The target was a bacterial ribosome-associated protein: MSEAEERPNEGETIQLDKFLKLADLAESGGAAKHLVRSGAIRVNGEVETRRGRKLKHGDVVNVNGEDFVIETTPDTGEADEEAPES

The starting binder was a nanobody, numbered sequentially along its chain, as was the target: QVQLQESGGGLVQAGDSLRLSCAASGRTSGIGFEGWFRQAPGKEREFVAASYRLYIYVDSVKGRFTISRNNAKNTVYLQMNSLKPEDTAVYYCVAGEPDEGFFGTSGGDDIYWGQGTQVTVSS

Computed backbone of the complex, before any changes:
């Protein structure tokens, strides 16, 4: 029987309400809460009403008809190398 | 108190690439997110890309734009490939302190904005 109600490694997420503020789609925590609870937000095509929904790599958030894509560290093939550049 | 200085804008042809830079100075140790917004003539400013624990892109630029940074220089970049005329806008760098500062903060100015750099893409 599965008891995986929590993932062992969940460090790379952002909550939906914090995303809305970061992207300037809500001017305050209250506005973000209202927007989410009103049913105006979809995550991966389904309405999301929990403002604390954790967004992870590959999630697509739709707000007012526009999609926003969540990614982890870019897959550009570069390790984090702080090599000096001009 | 953080100052942001954008650079790298200009006039290019459709299909070209540009790299925007945003150098941060001042009291930067508390900065936890960086990002880019843009404003086209006659339109409202819109989100383009950000780095905060994860990377976030508006779908219209996904696969063409990449946000990155050089920690030693306190500089964030927006690499813009395959530019289109609809990417024409003033691009603004933004940076801020993370976490509780987004919501529920009572006294801080948690977000800093640059003055913008013009990007014009002609066909």
């Amino acid at each position: 029987m599965s008891e995986a109600e929590e993932r062992p490694n969940e460090g790379e997420t952002i909550q939906l309400d914090k995303f809305l503020k970061l992207a300037d789609l809500a001017e305050s925590g209250g506005a973000a809460k209202h927007l989410v609870r009103s049913g105006a937000i979809r995550v991966n095509g389904e309405v999301e009403t929990r403002r604390g929904r954790k967004l992870k790599h590959g999630d697509v958030v739709n707000v007012n008809g526009e999609d926003f894509v969540i990614e982890t560290t870019p897959d550009t093939g570069e390790a984090d190398e702080e090599a000096p550049e001009s | 108190q953080v100052q942001l200085q954008e650079s790298g804008g200009g006039l290019v042809q459709a299909g070209d690439s540009l790299r925007l830079s945003c150098a941060a100075s001042g009291r930067t140790s508390g900065i936890g997110f960086e990002g880019w917004f843009r404003q086209a003539p006659g339109k409202e400013r819109e989100f383009v890309a950000a780095s905060y624990r994860l990377y976030i892109y508006v779908d219209s630029v996904k696969g063409r734009f990449t946000i990155s940074r050089n920690n030693a220089k306190n500089t964030v970049y927006l690499q813009m490939n395959s530019l289109k005329p609809e990417d024409t806008a003033v691009y603004y760098c933004v940076a801020g302190e993370p976490d509780e500062g987004f919501f529920g903060t009572s006294g801080g100015d948690d977000i800093y904005w640059g003055q913008g750099t013009q990007v014009t893409v002609s066909s």

All structures and outcomes described here were predicted by computation, and none was confirmed by experiment.

The first variant combined V58→I in CDR2 with F102→Y in CDR3. V58 lay against target E66 and F68, and F102 against K18, K21 and L22 on a target helix. Predicted binding was unchanged, so the starting design remained the current lead. I58 kept the same partners, as suits a conservative replacement, while Y102 exchanged target K18 and L22 for S28 and G29, apparently an even trade.

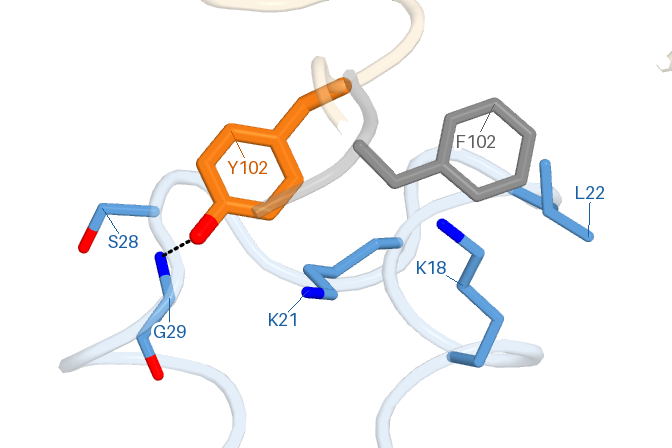
F102→Y, with the old side chain in gray, the new one in orange and target K18, K21, L22, S28 and G29 in blue. Each close-up shows one of several predicted models, with close polar atoms joined by dashes; the description keeps to bonds found in a majority of the models.

Two CDR2 tyrosines were replaced next, by Y52→W and Y55→G. Y52 touched target I14 and L22; Y55 lay along target E71 to P74 and shared a backbone hydrogen bond with E71. The variant came out level in the prediction and was not kept. The pose shifted, W52 additionally reached target K18, and G55 retained only the backbone bond, suggesting that the ring at 55 was dispensable.

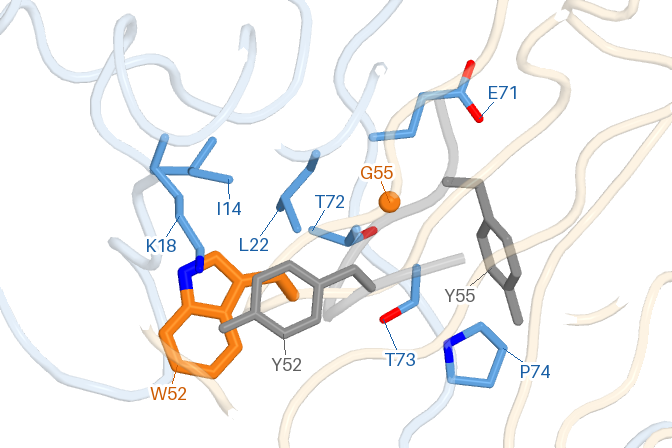
Y55→G and Y52→W with target I14, K18, L22 and E71 to P74.

P98→F and T105→D altered two CDR3 residues that had no stable contact with the target. The modelled interface improved, and this variant became the current lead. F98 rested on target K18, K21 and L22, whereas D105 found no steady partner. An aromatic ring can cover both a leucine and the aliphatic stems of lysines, so F98 was the likelier contributor, although it was not tested alone.

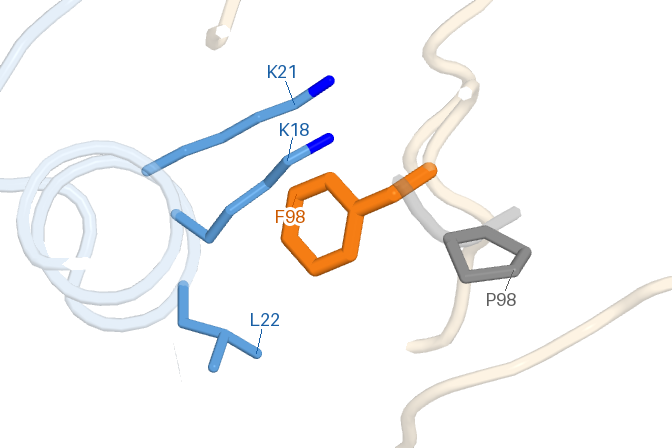
P98→F with target K18, K21 and L22, the old binder superposed on the new pose.

Further along CDR3, D109→Q was paired with D110→Y. D109 had no steady partner, and D110 only grazed target K21. Predicted binding stayed about the same, and neither replacement was retained. Q109 brushed target K21, D24 and E27, and Y110 hydrogen-bonded to the backbone of target L22. Contacts lost at binder F47 and L54 may have offset these gains.

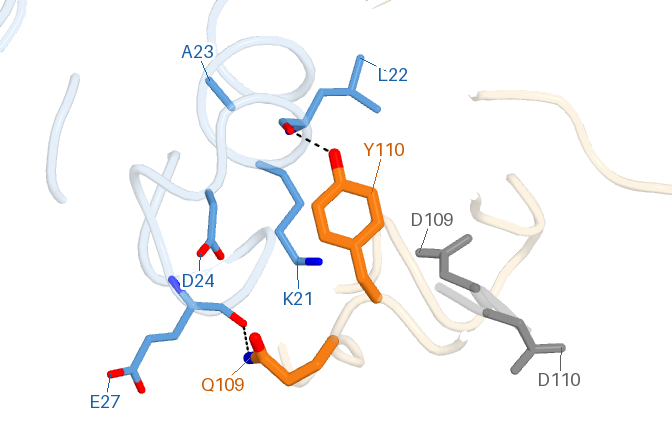
D110→Y and D109→Q with target K21 to D24 and E27, the old binder superposed on the new pose.

Y57→N in CDR2 was made together with I111→Q in CDR3. Y57 paired its backbone with target V69 and leaned on E71, while I111 lightly touched target K21. This variant came out far behind in the prediction. It could not be placed on the target with confidence, leaving no contacts to interpret. Either bulky residue may have helped support the binding conformation.

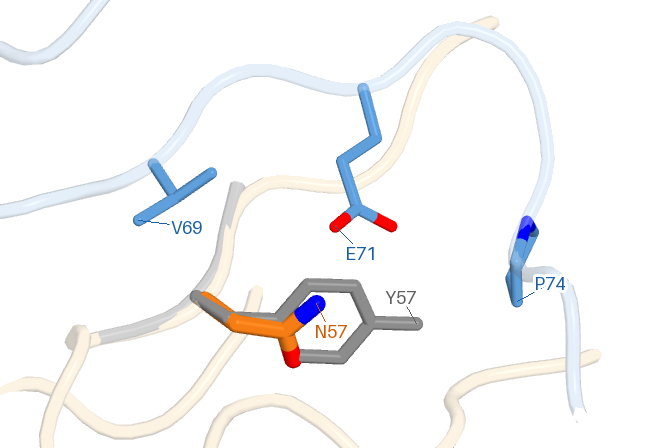
Y57→N with target V69, E71 and P74, the variant superposed on the current lead's pose.

The neighbouring CDR2 replacements I56→F and Y57→W both enlarged side chains. I56 sat among the hydrophobic target residues I14, F19 and I70, and Y57 by V69 and E71. The modelled interaction got weaker. F56 additionally reached target L22, but binder L54 lost target I14, and W57 kept its backbone bond without resting on E71. The larger rings may have crowded a closely fitted surface.

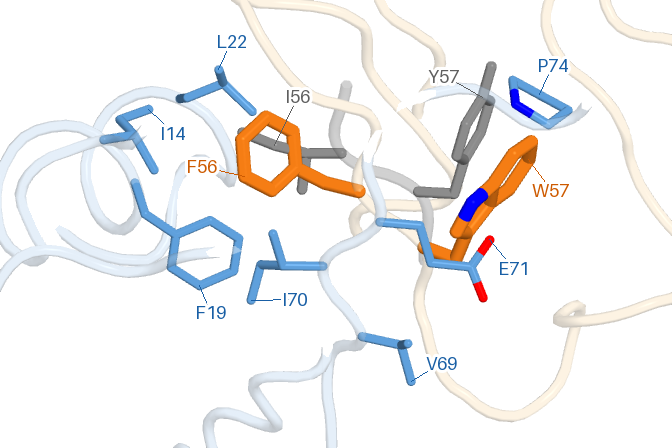
I56→F and Y57→W with target I14, F19, L22 and V69 to E71.

Y52→W returned, now with G101→S in CDR3. In the current lead, Y52 touched target I14 and L22, and G101 made a backbone hydrogen bond to target K18. Predicted binding was reduced. W52 held only I14, S101 had no stable contact, and binder F98 lost target K21. Since W52 had been tolerated in another background, the loss of glycine's flexibility was a plausible cause.

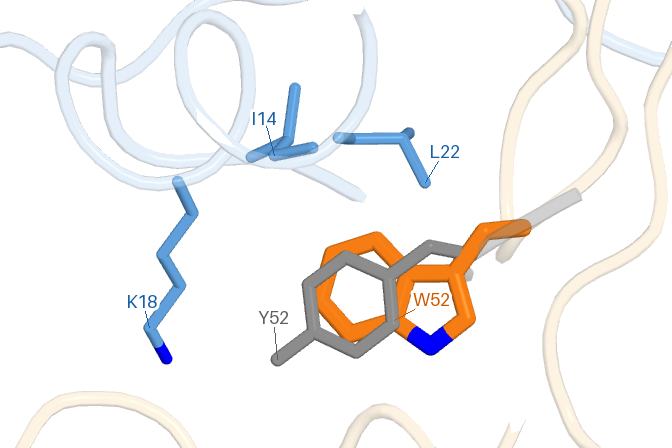
Y52→W beside target I14, K18 and L22.

Y55→E and V58→Q made CDR2 more polar. Y55 bonded to the backbone of target E71 and touched T73 and P74; V58 contacted target E66 and F68. The pair was predicted to diminish binding. E55 kept the backbone bond and added a hydrogen bond to T73, but Q58 only skimmed the target. Lost hydrophobic contact with F68, or added negative charge near E71, could account for the result.

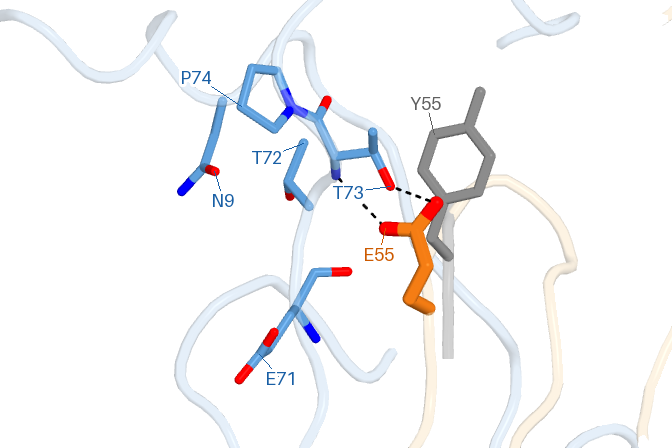
Y55→E beside target N9 and E71 to P74.

Another variant joined F33→Y in CDR1 to F102→S in CDR3. F33 touched target L22, and F102 now lay against target D17 and R51. The modelled interface deteriorated. Y33 still reached L22, whereas S102 was disengaged and binder F98 and F103 each lost contact area. Either a hydroxyl near the hydrophobic L22 or a loosened CDR3 might have been responsible.

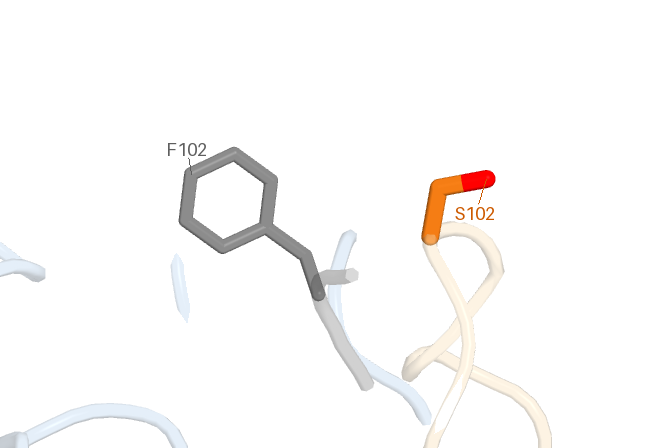
F102→S, the old binder superposed on the new pose, with no target residue near enough to draw.

Y52→D and Y55→A removed the CDR2 rings that lay, respectively, on target I14 and L22 and on target T73 and P74. The prediction showed no appreciable change, and the current lead stood. D52 formed a salt bridge with target K18, which may have compensated for the lost hydrophobic contacts. A55 preserved the backbone bond to target E71, which needs no particular side chain.

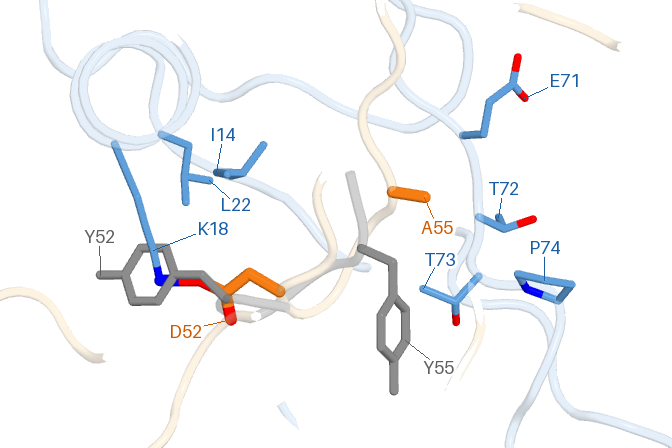
Y55→A and Y52→D with target I14, K18, L22 and E71 to P74.

In CDR3, F102→E was combined with F103→N. F102 contacted target D17 and R51, while F103 made a backbone hydrogen bond to D17 and spread over target K21, A26, S28, G29 and A32. Predicted binding was essentially unchanged, and the variant was set aside. Neither new residue engaged the target steadily. The contacts did not explain this tolerance, which suggested that neither ring was essential.

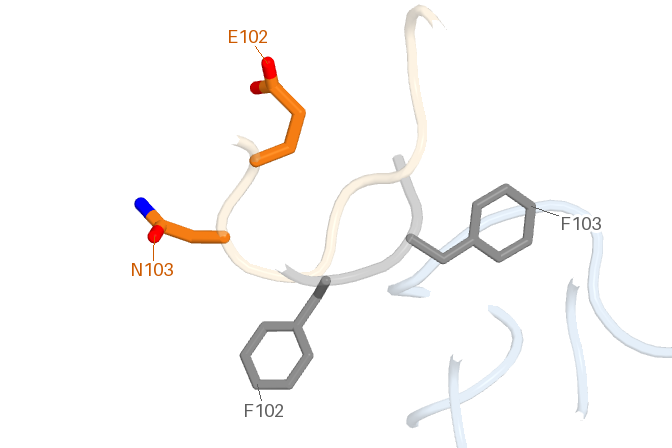
F103→N and F102→E, the old binder superposed on the new pose, with no target residue near enough to draw.

R53→Y in CDR2 accompanied I111→A in CDR3. R53 formed a salt bridge with target E12, and I111 grazed target K21. The modelled interaction got much weaker. Y53 made only glancing contact with target E12 and T13, A111 had no steady partner, and binder L54 lost target E71 and T72. Removal of the charge pair was a likely cause, though shortening residue 111 may have contributed.

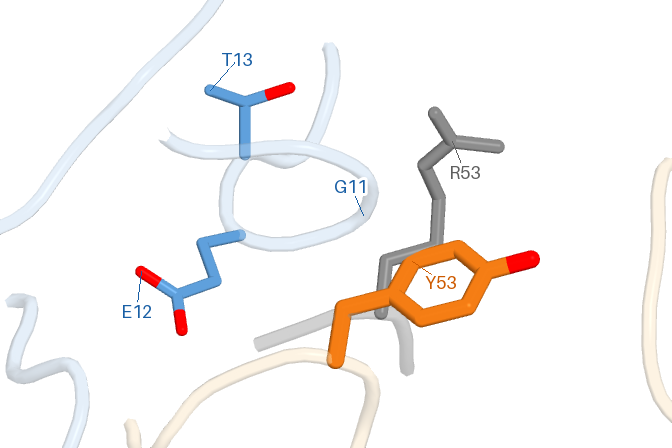
R53→Y beside target G11, E12 and T13.

Adjacent CDR2 residues were then changed by Y52→N and R53→N. The tyrosine had covered target I14 and L22, and the arginine had paired with target E12. Predicted binding was greatly reduced. N52 lost stable contact, and N53 hydrogen-bonded to the backbone of target T13. As position 52 had earlier tolerated losing its ring, the missing positive charge at 53 seemed the more probable explanation.

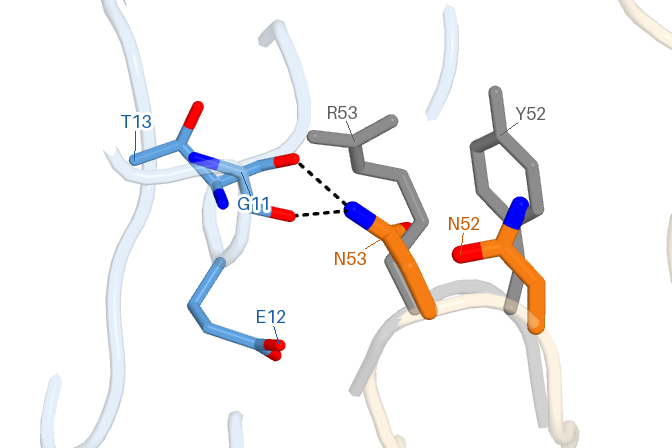
R53→N and Y52→N with target G11, E12 and T13, the old binder superposed on the new pose.

Y57→F took the hydroxyl from the CDR2 residue beside target V69 and E71, while I111→W enlarged the CDR3 residue bordering target K21. The variant came out behind in the prediction. F57 kept the tyrosine's contacts. W111 settled on target K21 and L22, but binder F47 and Y52 both lost L22, so the indole may have displaced more useful interactions.

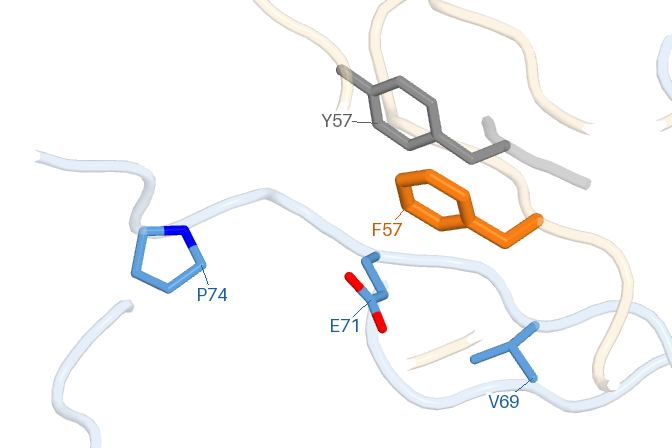
Y57→F beside target V69, E71 and P74.

R53→K, at the CDR2 salt bridge to target E12, was paired with G107→S, at a CDR3 position without steady contact. Together they were predicted to boost binding, and both entered the current lead. K53 lay against E12 and made a backbone hydrogen bond to target N9; S107 remained unengaged. The salt bridge was no longer seen, so a long, positive side chain near E12 may have mattered more than that exact bond.

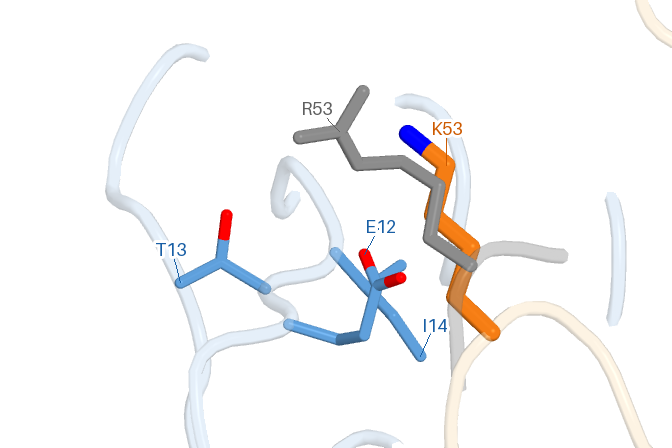
R53→K beside target E12, T13 and I14.

L54→I and D59→F followed in CDR2. L54 nestled among target N9, E12, T13, I14, K56, I70 and T72, and D59 paired its backbone with target D67 despite their like charges. The modelled interface deteriorated sharply. F59 kept the backbone bond and removed the charge conflict, but I54 lost N9, K56 and T72. A β-branched side chain may have fitted this site poorly, although a cost from F59 could not be excluded.

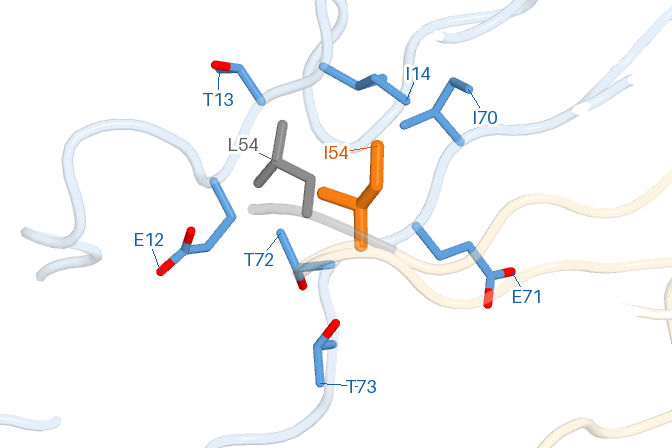
L54→I with target E12 to I14 and I70 to T73.

Y55→S in CDR2 was combined with F103→I in CDR3. Y55 bonded to the backbone of target E71 and touched T72; F103 contacted target D17, K21, S28 and G29. The variant came out ahead in the prediction and became the current lead. S55 kept the backbone bond and hydrogen-bonded to target T73. I103 retained the ring's partners, adding target K18 and a backbone hydrogen bond to D17. Either smaller side chain may have allowed a closer fit.

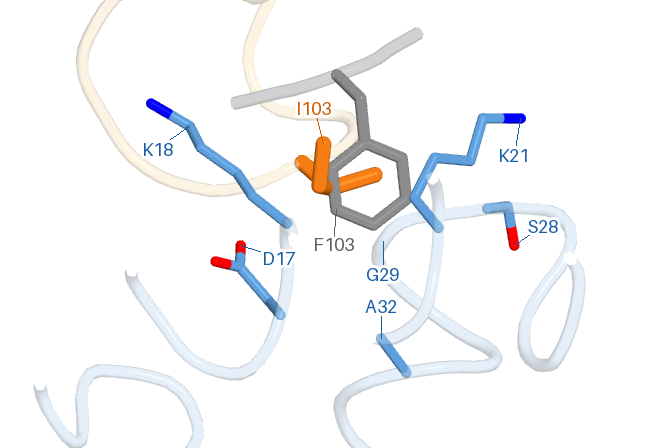
F103→I with target D17, K18, K21, S28, G29 and A32.

F33→W in CDR1 and G108→I in CDR3 both added bulk. F33 by now only brushed target L22, and G108 had no stable contact. The pair was predicted to diminish binding greatly. W33 pressed on L22 and I108 found no partner, while binder I56 lost L22 and binder G101 lost its backbone bond to target Q15. The added volume probably disturbed neighbouring contacts.

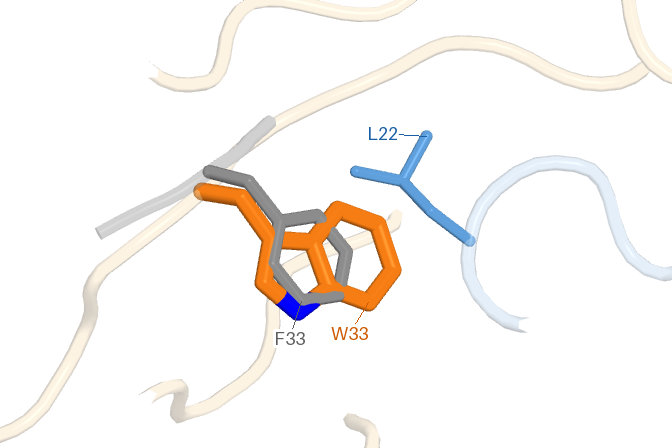
F33→W beside target L22.

G108→I was also tried with I111→H, again in CDR3. G108 lacked a steady partner, whereas I111 now rested on target K21. The modelled interaction got weaker. I108 reached target D24, but H111 was disengaged, binder F98 lost target K18 and K21, and binder Y52 lost K18. This was consistent with I111 helping to seat CDR3 on the helix, or with a need for glycine at 108.

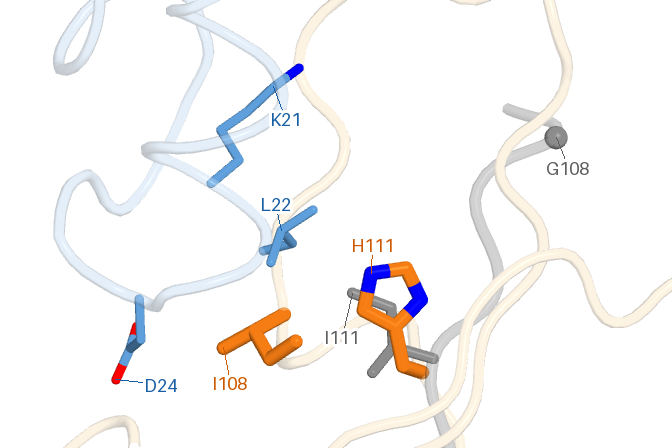
G108→I and I111→H with target K21, L22 and D24, the old binder superposed on the new pose.

The best design carried R53→K, Y55→S, P98→F, F103→I, T105→D and G107→S. Its interface was modelled with confidence, and its predicted binding was greatly improved over the start. Its sequence was: QVQLQESGGGLVQAGDSLRLSCAASGRTSGIGFEGWFRQAPGKEREFVAASYKLSIYVDSVKGRFTISRNNAKNTVYLQMNSLKPEDTAVYYCVAGEFDEGFIGDSSGDDIYWGQGTQVTVSS

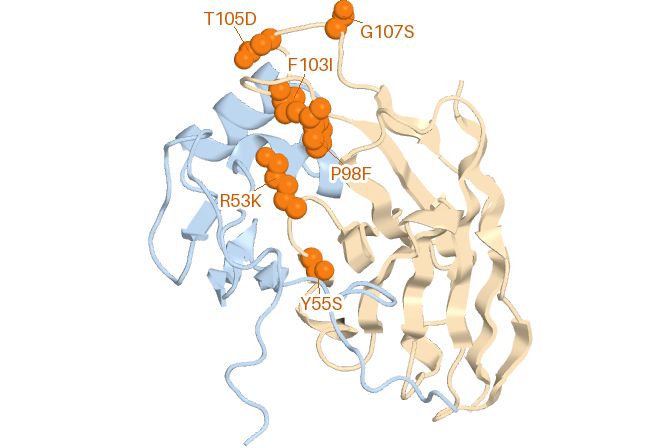
The final complex, with the target in pale blue, the binder in pale orange and the side chains that differ from the start as orange spheres.

Overall, the predictions favored a CDR2 whose backbone at 55, 57 and 59 paired with target E71, V69 and D67. Between these positions, the aliphatic binder residues L54, I56 and V58 covered target I14, F19, F68 and I70, while framework F37 and F47 met the target around A23. Position 53 appeared to need a long, positive side chain near target E12. Position 55 could be small, with serine reaching target T73, and tyrosine was never bettered at 57. In CDR3, the preferred arrangement set an aromatic residue at 98 against target K18, K21 and L22, with glycine at 101 and isoleucine at 103 and 111, although 102 and 103 tolerated polar residues in one variant.

The predictions disfavored variants with tyrosine or asparagine at 53, isoleucine at 54, glutamine at 58, larger rings at 33, phenylalanine at 56, loss of glycine at 101 or 108, or any tested replacement of Y57 or I111. Because replacements came in pairs, these assignments remained inferences. Added bulk around target L22 was favored when it supplied a missing contact, as at 98, and disfavored when existing contacts were lost in exchange.